Mutational analysis of a nanobody against an SH3 domain-containing protein from Enterobacterales

Target sequence: MRLILFLSFLVSSFLSWGECSDINISAEQKQSLNSTAESNYIVKYKSRVYFYSAPDEMCRIKNIFIIKNDVVSIYAEYKGFSSVMFFRKNGDPVSGWIHSDSIEPIGTGVGPKE

Starting nanobody, numbered sequentially along the chain: QVQLVESGGGSVQAGGSLRLSCAASGSTSSTFTYGWFRQAPGKEREGVAALFARFNYPYYANSVKGRFTVSLDNAKNTVYLQMNSLKPEDTALYYCAATGGVVRSWSDPSDYAYWGQGTQVTVSA

All structures are computed, and each mutation's effect is inferred from the predicted interface rather than measured.

Trial 1. R54L is predicted to weaken binding greatly. In the starting design, Arg54 of CDR2 forms a salt bridge with target Glu28, hydrogen bonds to Gln31 and Ser83, and lies against Tyr75. Leucine can supply neither the charge nor the hydrogen bonds, which probably explains why the mutant cannot be placed reliably on the target.

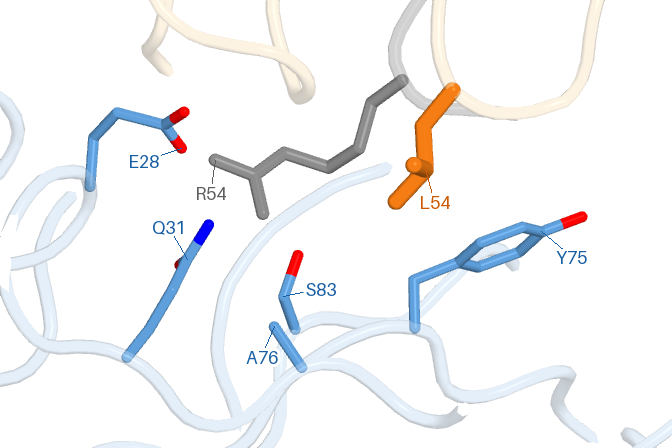
R54L near target Glu28, Gln31, Tyr75 and Ser83, with the old side chain gray, the new one orange and target residues blue. Dashes in these pictures mark polar contacts in a single prediction; some don't hold up in repeat predictions, and the text doesn't count them.

Trial 2. With V102F, predicted binding is stronger. Val102 in CDR3 contacts target Ser53, Ile61 and Gly96; phenylalanine gives up Gly96 but reaches Phe51, Ile64 and Val94. The larger ring appears to fill this mostly hydrophobic patch better. The backbone of binder Ser30 also gains a hydrogen bond to target Glu28. This design becomes the current lead.

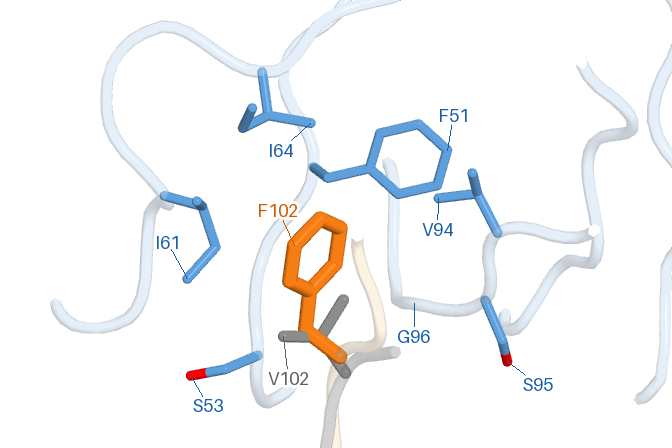
V102F among target Phe51, Ser53, Ile61, Ile64 and Val94.

Trial 3. T31I is expected to give a much weaker binder. In the current lead, Thr31 of CDR1 only grazes target Asn24 and Trp97, and isoleucine makes no lasting contact. Hydrogen bonds disappear from binder Ser30 to target Glu28 and from binder Arg54 to target Gln31, suggesting that the small, polar threonine helps to position its neighbors.

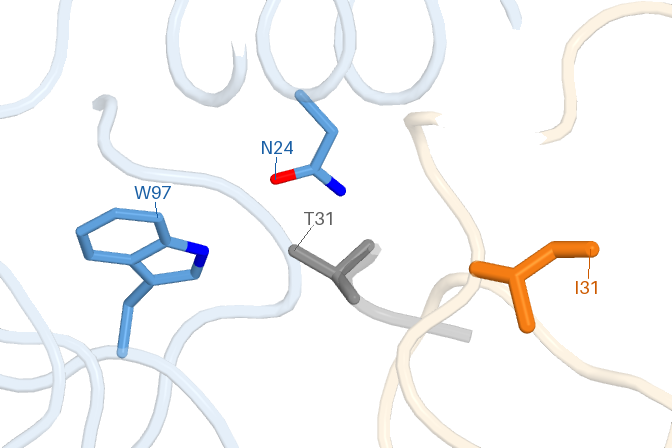
T31I near target Asn24 and Trp97.

Trial 4. F55I is predicted to destabilize the complex substantially. Phe55 in CDR2 rests on target strand residues Tyr75, Val84 and Met85, whereas isoleucine merely brushes Met85 and Phe87. The nanobody shifts, and its Phe52, Arg54 and Tyr57 lose contacts with target Ser95, Gln31 and Met85, respectively. A branched side chain seems a poor substitute for the flat ring.

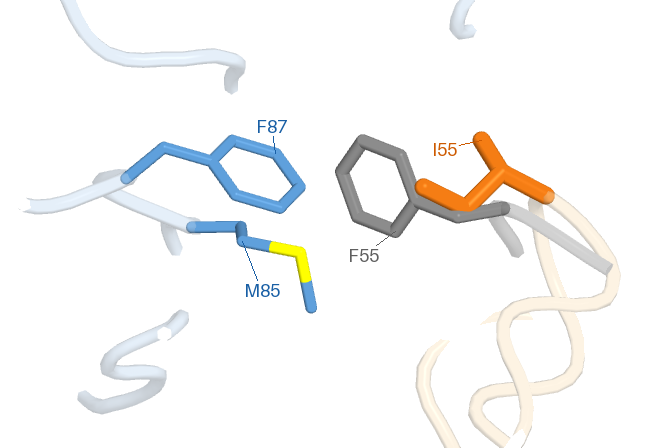
F55I near target Met85 and Phe87, with the old binder laid onto the new pose.

Trial 5. The F55L mutant is predicted to bind far more weakly. Leucine keeps target Tyr75 and Met85 but loses Val84. Binder Arg54 no longer hydrogen bonds to target Gln31 or Ser83, nor the binder's Ser30 backbone to target Glu28. Hydrophobicity alone thus appears insufficient at position 55, where the ring may also brace the adjacent arginine.

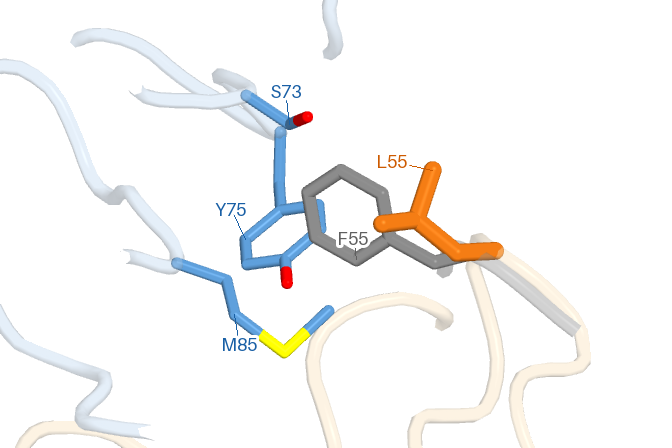
F55L near target Ser73, Tyr75 and Met85, with the old binder laid onto the new pose.

Trial 6. F52Y/R104F/W106F leaves predicted binding about the same. In CDR2, Tyr52 retains contact with target Met85, Pro93 and Ser95 and adds a hydrogen bond to the Pro93 backbone. In CDR3, Phe104 lies against target Ile64 and Arg88 but lacks the original backbone hydrogen bond to Arg88, while Phe106 loses the tryptophan's contact with target Asp92. Gains and losses may cancel, and the current lead stays.

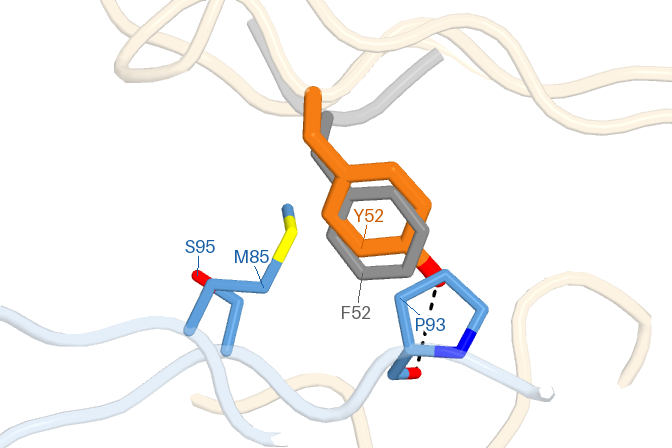
F52Y beside target Met85, Pro93 and Ser95.

Trial 7. R104Y is predicted to strengthen binding. Tyrosine preserves the contact with target Ile64 and the backbone hydrogen bond to Arg88, and adds packing against Arg88 and Val94. The ring probably covers this surface better, and removing a positive charge near the target's arginine may also help. The current lead now carries V102F/R104Y.

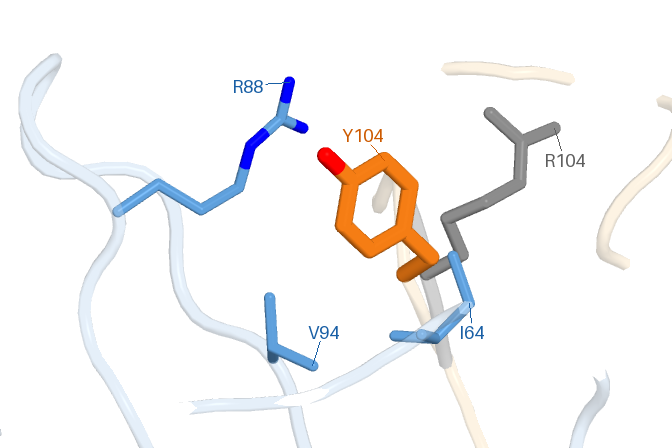
R104Y beside target Ile64, Arg88 and Val94.

Trial 8. Predicted binding is much weaker with Y59P/V103A/Y104L. Tyr59 in CDR2 hydrogen bonds to target Asp92 and the Gly91 backbone, whereas proline only contacts Pro93. Ala103 maintains the main-chain hydrogen bond with target Ser95, but Leu104 loses the packing against target Arg88 and Val94. Binder Ser30 also releases target Glu28. Removing either tyrosine could be costly, but their effects cannot be separated.

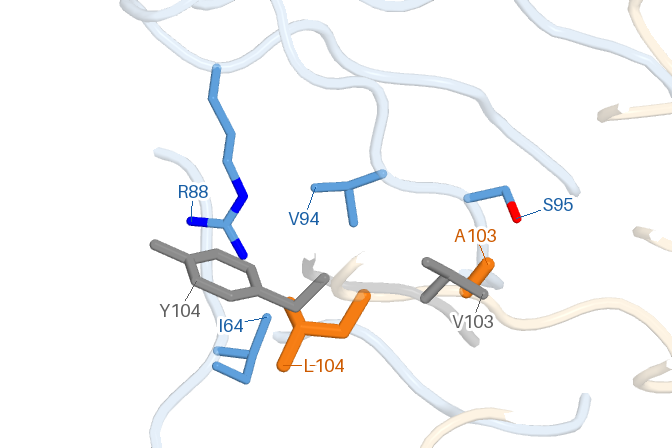
Y104L and V103A near target Ile64, Arg88, Val94 and Ser95.

Trial 9. G100W is predicted to weaken binding. Gly100 in CDR3 has no persistent target contact, and tryptophan reaches the helical residues Asn24, Ile25 and Glu28. However, binder Thr31 loses target Asn24, binder Tyr59 loses its bond to target Gly91, and Tyr104 bonds to target Arg88 through its side chain instead of its backbone. In this orientation, the indole may disturb more than it adds.

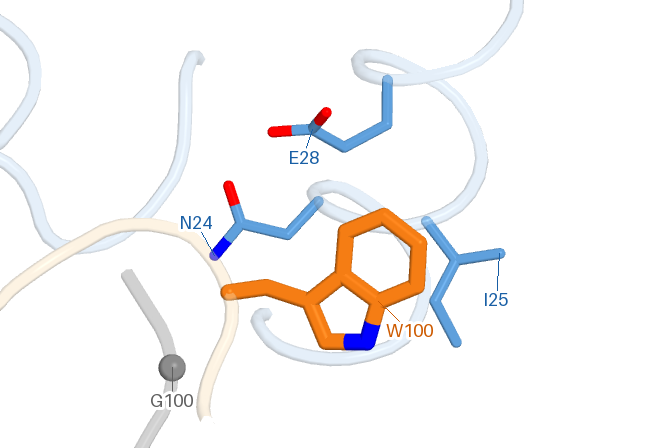
G100W against target Asn24, Ile25 and Glu28.

Trial 10. F52Y/Y104V/W106F is predicted to destabilize the complex markedly. Tyr52 again bonds to the target's Pro93 backbone, but Val104 gives up packing against target Arg88 and Val94, and Phe106 scarcely reaches target Asp92. Binder Arg54 loses its salt bridge to target Glu28 and its bond to Gln31. Since the mutations at 52 and 106 were tolerated alongside Phe104 in trial 6, the missing ring at 104 is a plausible, though unisolated, cause.

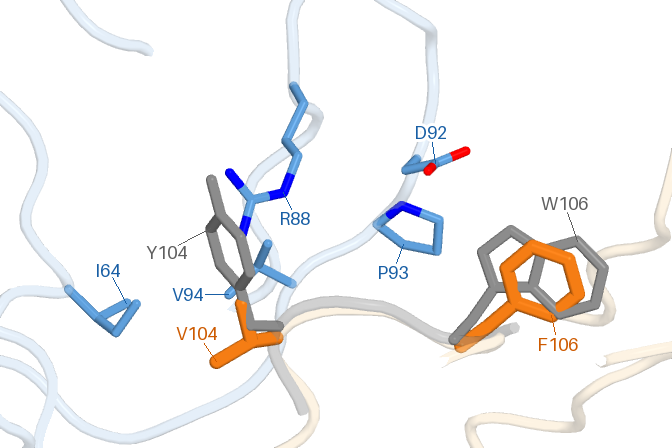
Y104V and W106F near target Ile64, Arg88, Asp92, Pro93 and Val94.

Trial 11. T33Y/F55V/G101S is expected to yield a far weaker binder. Thr33 in CDR1 lightly touches target Ser95, and Gly101 in CDR3 skims target residues including Ser95, Gly96 and Trp97, so larger side chains may lack room. Valine removes the ring at 55, as in trials 4 and 5. No reliable binding mode emerges, so contacts cannot apportion the loss.

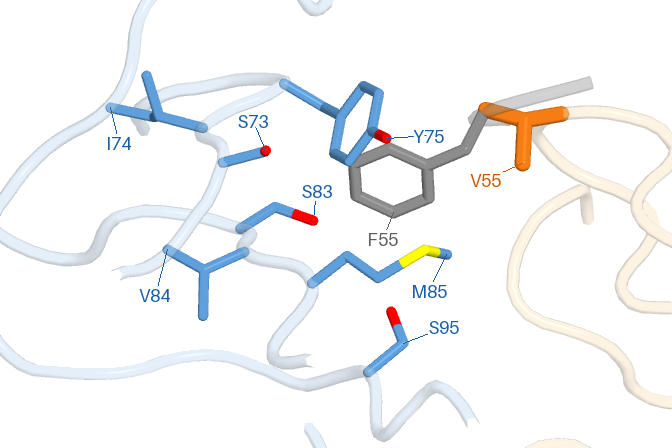
F55V near target Tyr75, Val84 and Met85.

Trial 12. The T28R/T31I/R54L variant is predicted to bind much more weakly. Binder Thr28 in CDR1 grazes target Ile25 and Thr31 contacts target Asn24, but neither replacement engages the target consistently. Leu54 keeps only target Tyr75, losing the salt bridge and hydrogen bonds. T31I and R54L were each strongly unfavorable alone, so little can be concluded about T28R.

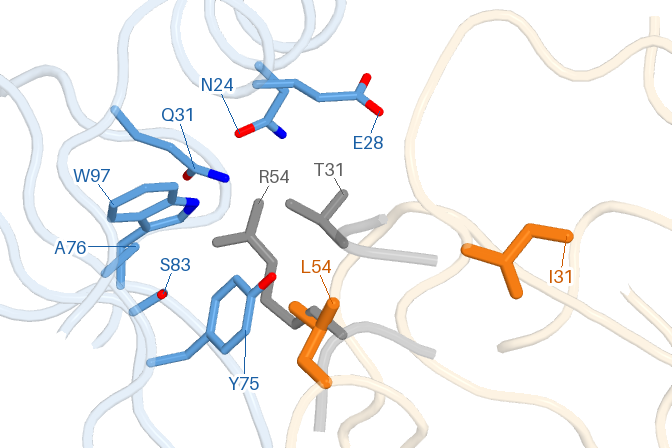
R54L and T31I near target Asn24, Glu28, Gln31, Tyr75 and Ser83.

Trial 13. With T31I/F52Y/W106F, predicted binding is far weaker. Ile31 loses target Asn24, Phe106 loses target Asp92, and Tyr52 keeps the phenylalanine's contacts without adding a hydrogen bond. Bonds from binder Ser30 to target Glu28 and from binder Arg54 to target Gln31 and Ser83 are lost. The resemblance to trial 3 suggests that T31I contributes.

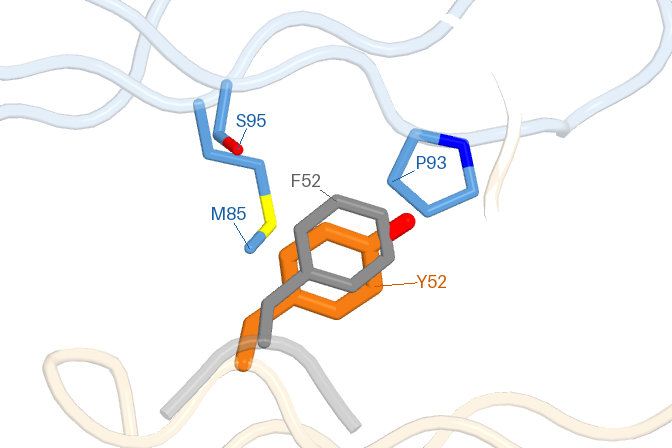
F52Y near target Met85, Pro93 and Ser95.

Trial 14. F32S/F102V/Y104R is predicted to weaken binding sharply. Neither residue at CDR1 position 32 holds a target contact. The other mutations restore the starting residues: Val102 loses target Phe51, Ser53, Ile64 and Val94, and Arg104 loses the packing against Arg88 and Val94. Binder Ser30 also lets go of target Glu28. The result agrees with trials 2 and 7, although F32S may contribute indirectly.

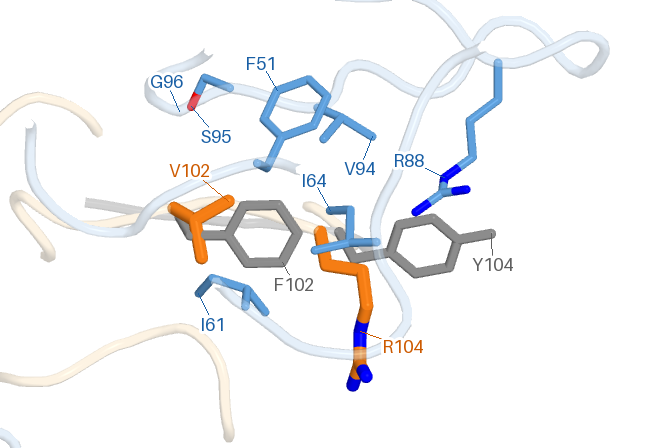
F102V and Y104R among target Phe51, Ile61, Ile64, Arg88 and Val94.

Trial 15. S110E has essentially no effect on predicted binding. Neither serine nor glutamate at this CDR3 position engages the target, so the added charge presumably has no partner there. The mutation is not carried forward.

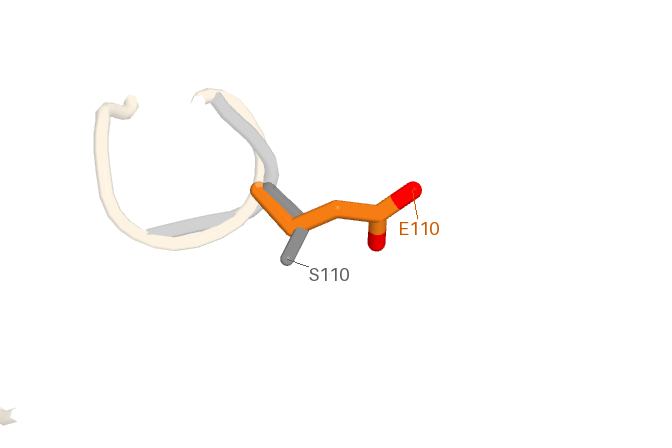
S110E, with no target residue close enough to be drawn.

Trial 16. S29H/A53I/G100W is predicted to stabilize the complex. In CDR1, His29 lies against target Asn24 and Glu28, which serine only brushed. Position 53 in CDR2 makes no persistent target contact before or after. Trp100 now meets target Trp17, Cys20, Ser21 and Ser53, a different site from that in trial 9, while binder Phe102 loses target Val94. The accompanying mutations may steer the indole toward a more suitable surface, but none can be credited individually. All three join the current lead.

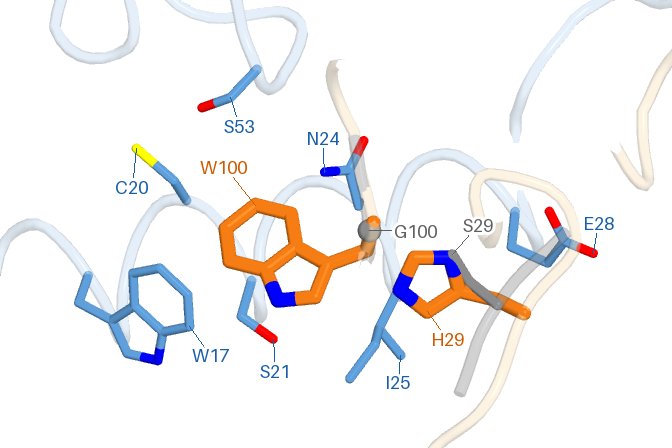
G100W and S29H beside target Trp17, Cys20, Ser21, Asn24, Glu28 and Ser53.

Trial 17. Y57Q is expected to produce a weaker binder. Tyr57 in CDR2 spans target Met85, Phe87 and Pro93, while glutamine retains only Met85. Nearby, binder Tyr59 moves against target Phe87 and loses its hydrogen bonds to Gly91 and Asp92. The ring at 57 probably both covers this nonpolar patch and holds its neighbor in place.

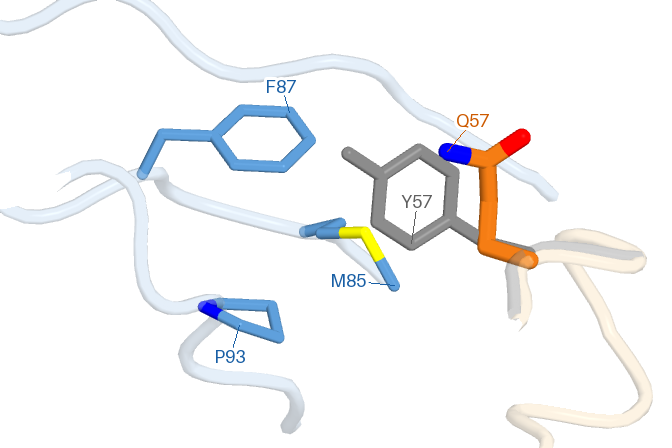
Y57Q near target Met85, Phe87 and Pro93.

Trial 18. V103D is predicted to destabilize the complex severely. The main-chain hydrogen bond from this CDR3 position to target Ser95 survives, so its own contacts do not explain the result. Elsewhere, binder His29 loses target Asn24, Ser30 loses its backbone bond to target Glu28, and Arg54 loses packing against target Ser83. Partly burying a charge may be responsible.

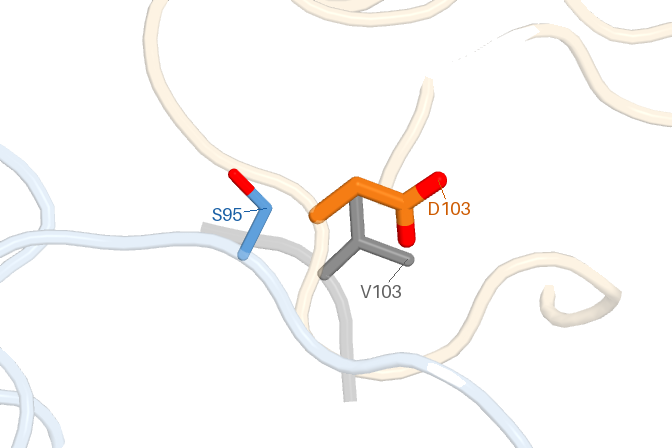
V103D beside target Ser95.

The best design, from trial 16, carries S29H/A53I/G100W/V102F/R104Y. It has a confidently modelled interface and is predicted to bind much more tightly than the starting nanobody.

Final sequence: QVQLVESGGGSVQAGGSLRLSCAASGSTHSTFTYGWFRQAPGKEREGVAALFIRFNYPYYANSVKGRFTVSLDNAKNTVYLQMNSLKPEDTALYYCAATWGFVYSWSDPSDYAYWGQGTQVTVSA

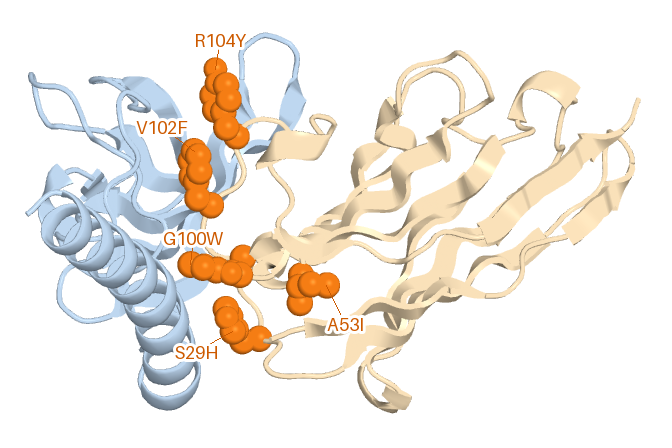
The final complex, with the target pale blue, the binder pale orange and side chains that differ from the start as orange spheres.

For this target, the predictions favor aromatic coverage of its strands and loops, together with a polar anchor at its Glu28. In CDR2, that anchor is Arg54, which also hydrogen bonds to target Gln31 and Ser83. Beside it, the preference is for phenylalanine at 55 against target Tyr75, Val84 and Met85, and for rings at 52 and 57 over target Met85 and Pro93. Binder Tyr59 supplies hydrogen bonds to target Gly91 and Asp92.

In CDR3, the predictions favor phenylalanine at 102 against target Phe51, Ile61 and Ile64, and tyrosine at 104 against target Ile64, Arg88 and Val94. Between them, an uncharged valine at 103 bonds through its backbone to target Ser95. Binder Trp100 reaches target Trp17, but is favored only in the combination with His29 and Ile53. In CDR1, Ser30 bonds to target Glu28, and the small, polar Thr31 appears to support this arrangement.

The predictions argue against leucine at 54, aliphatic residues at 55, isoleucine at 31, glutamine at 57 and aspartate at 103, and less directly against small aliphatic residues at 104. They also disfavor added bulk that makes new contacts at the expense of existing hydrogen bonds.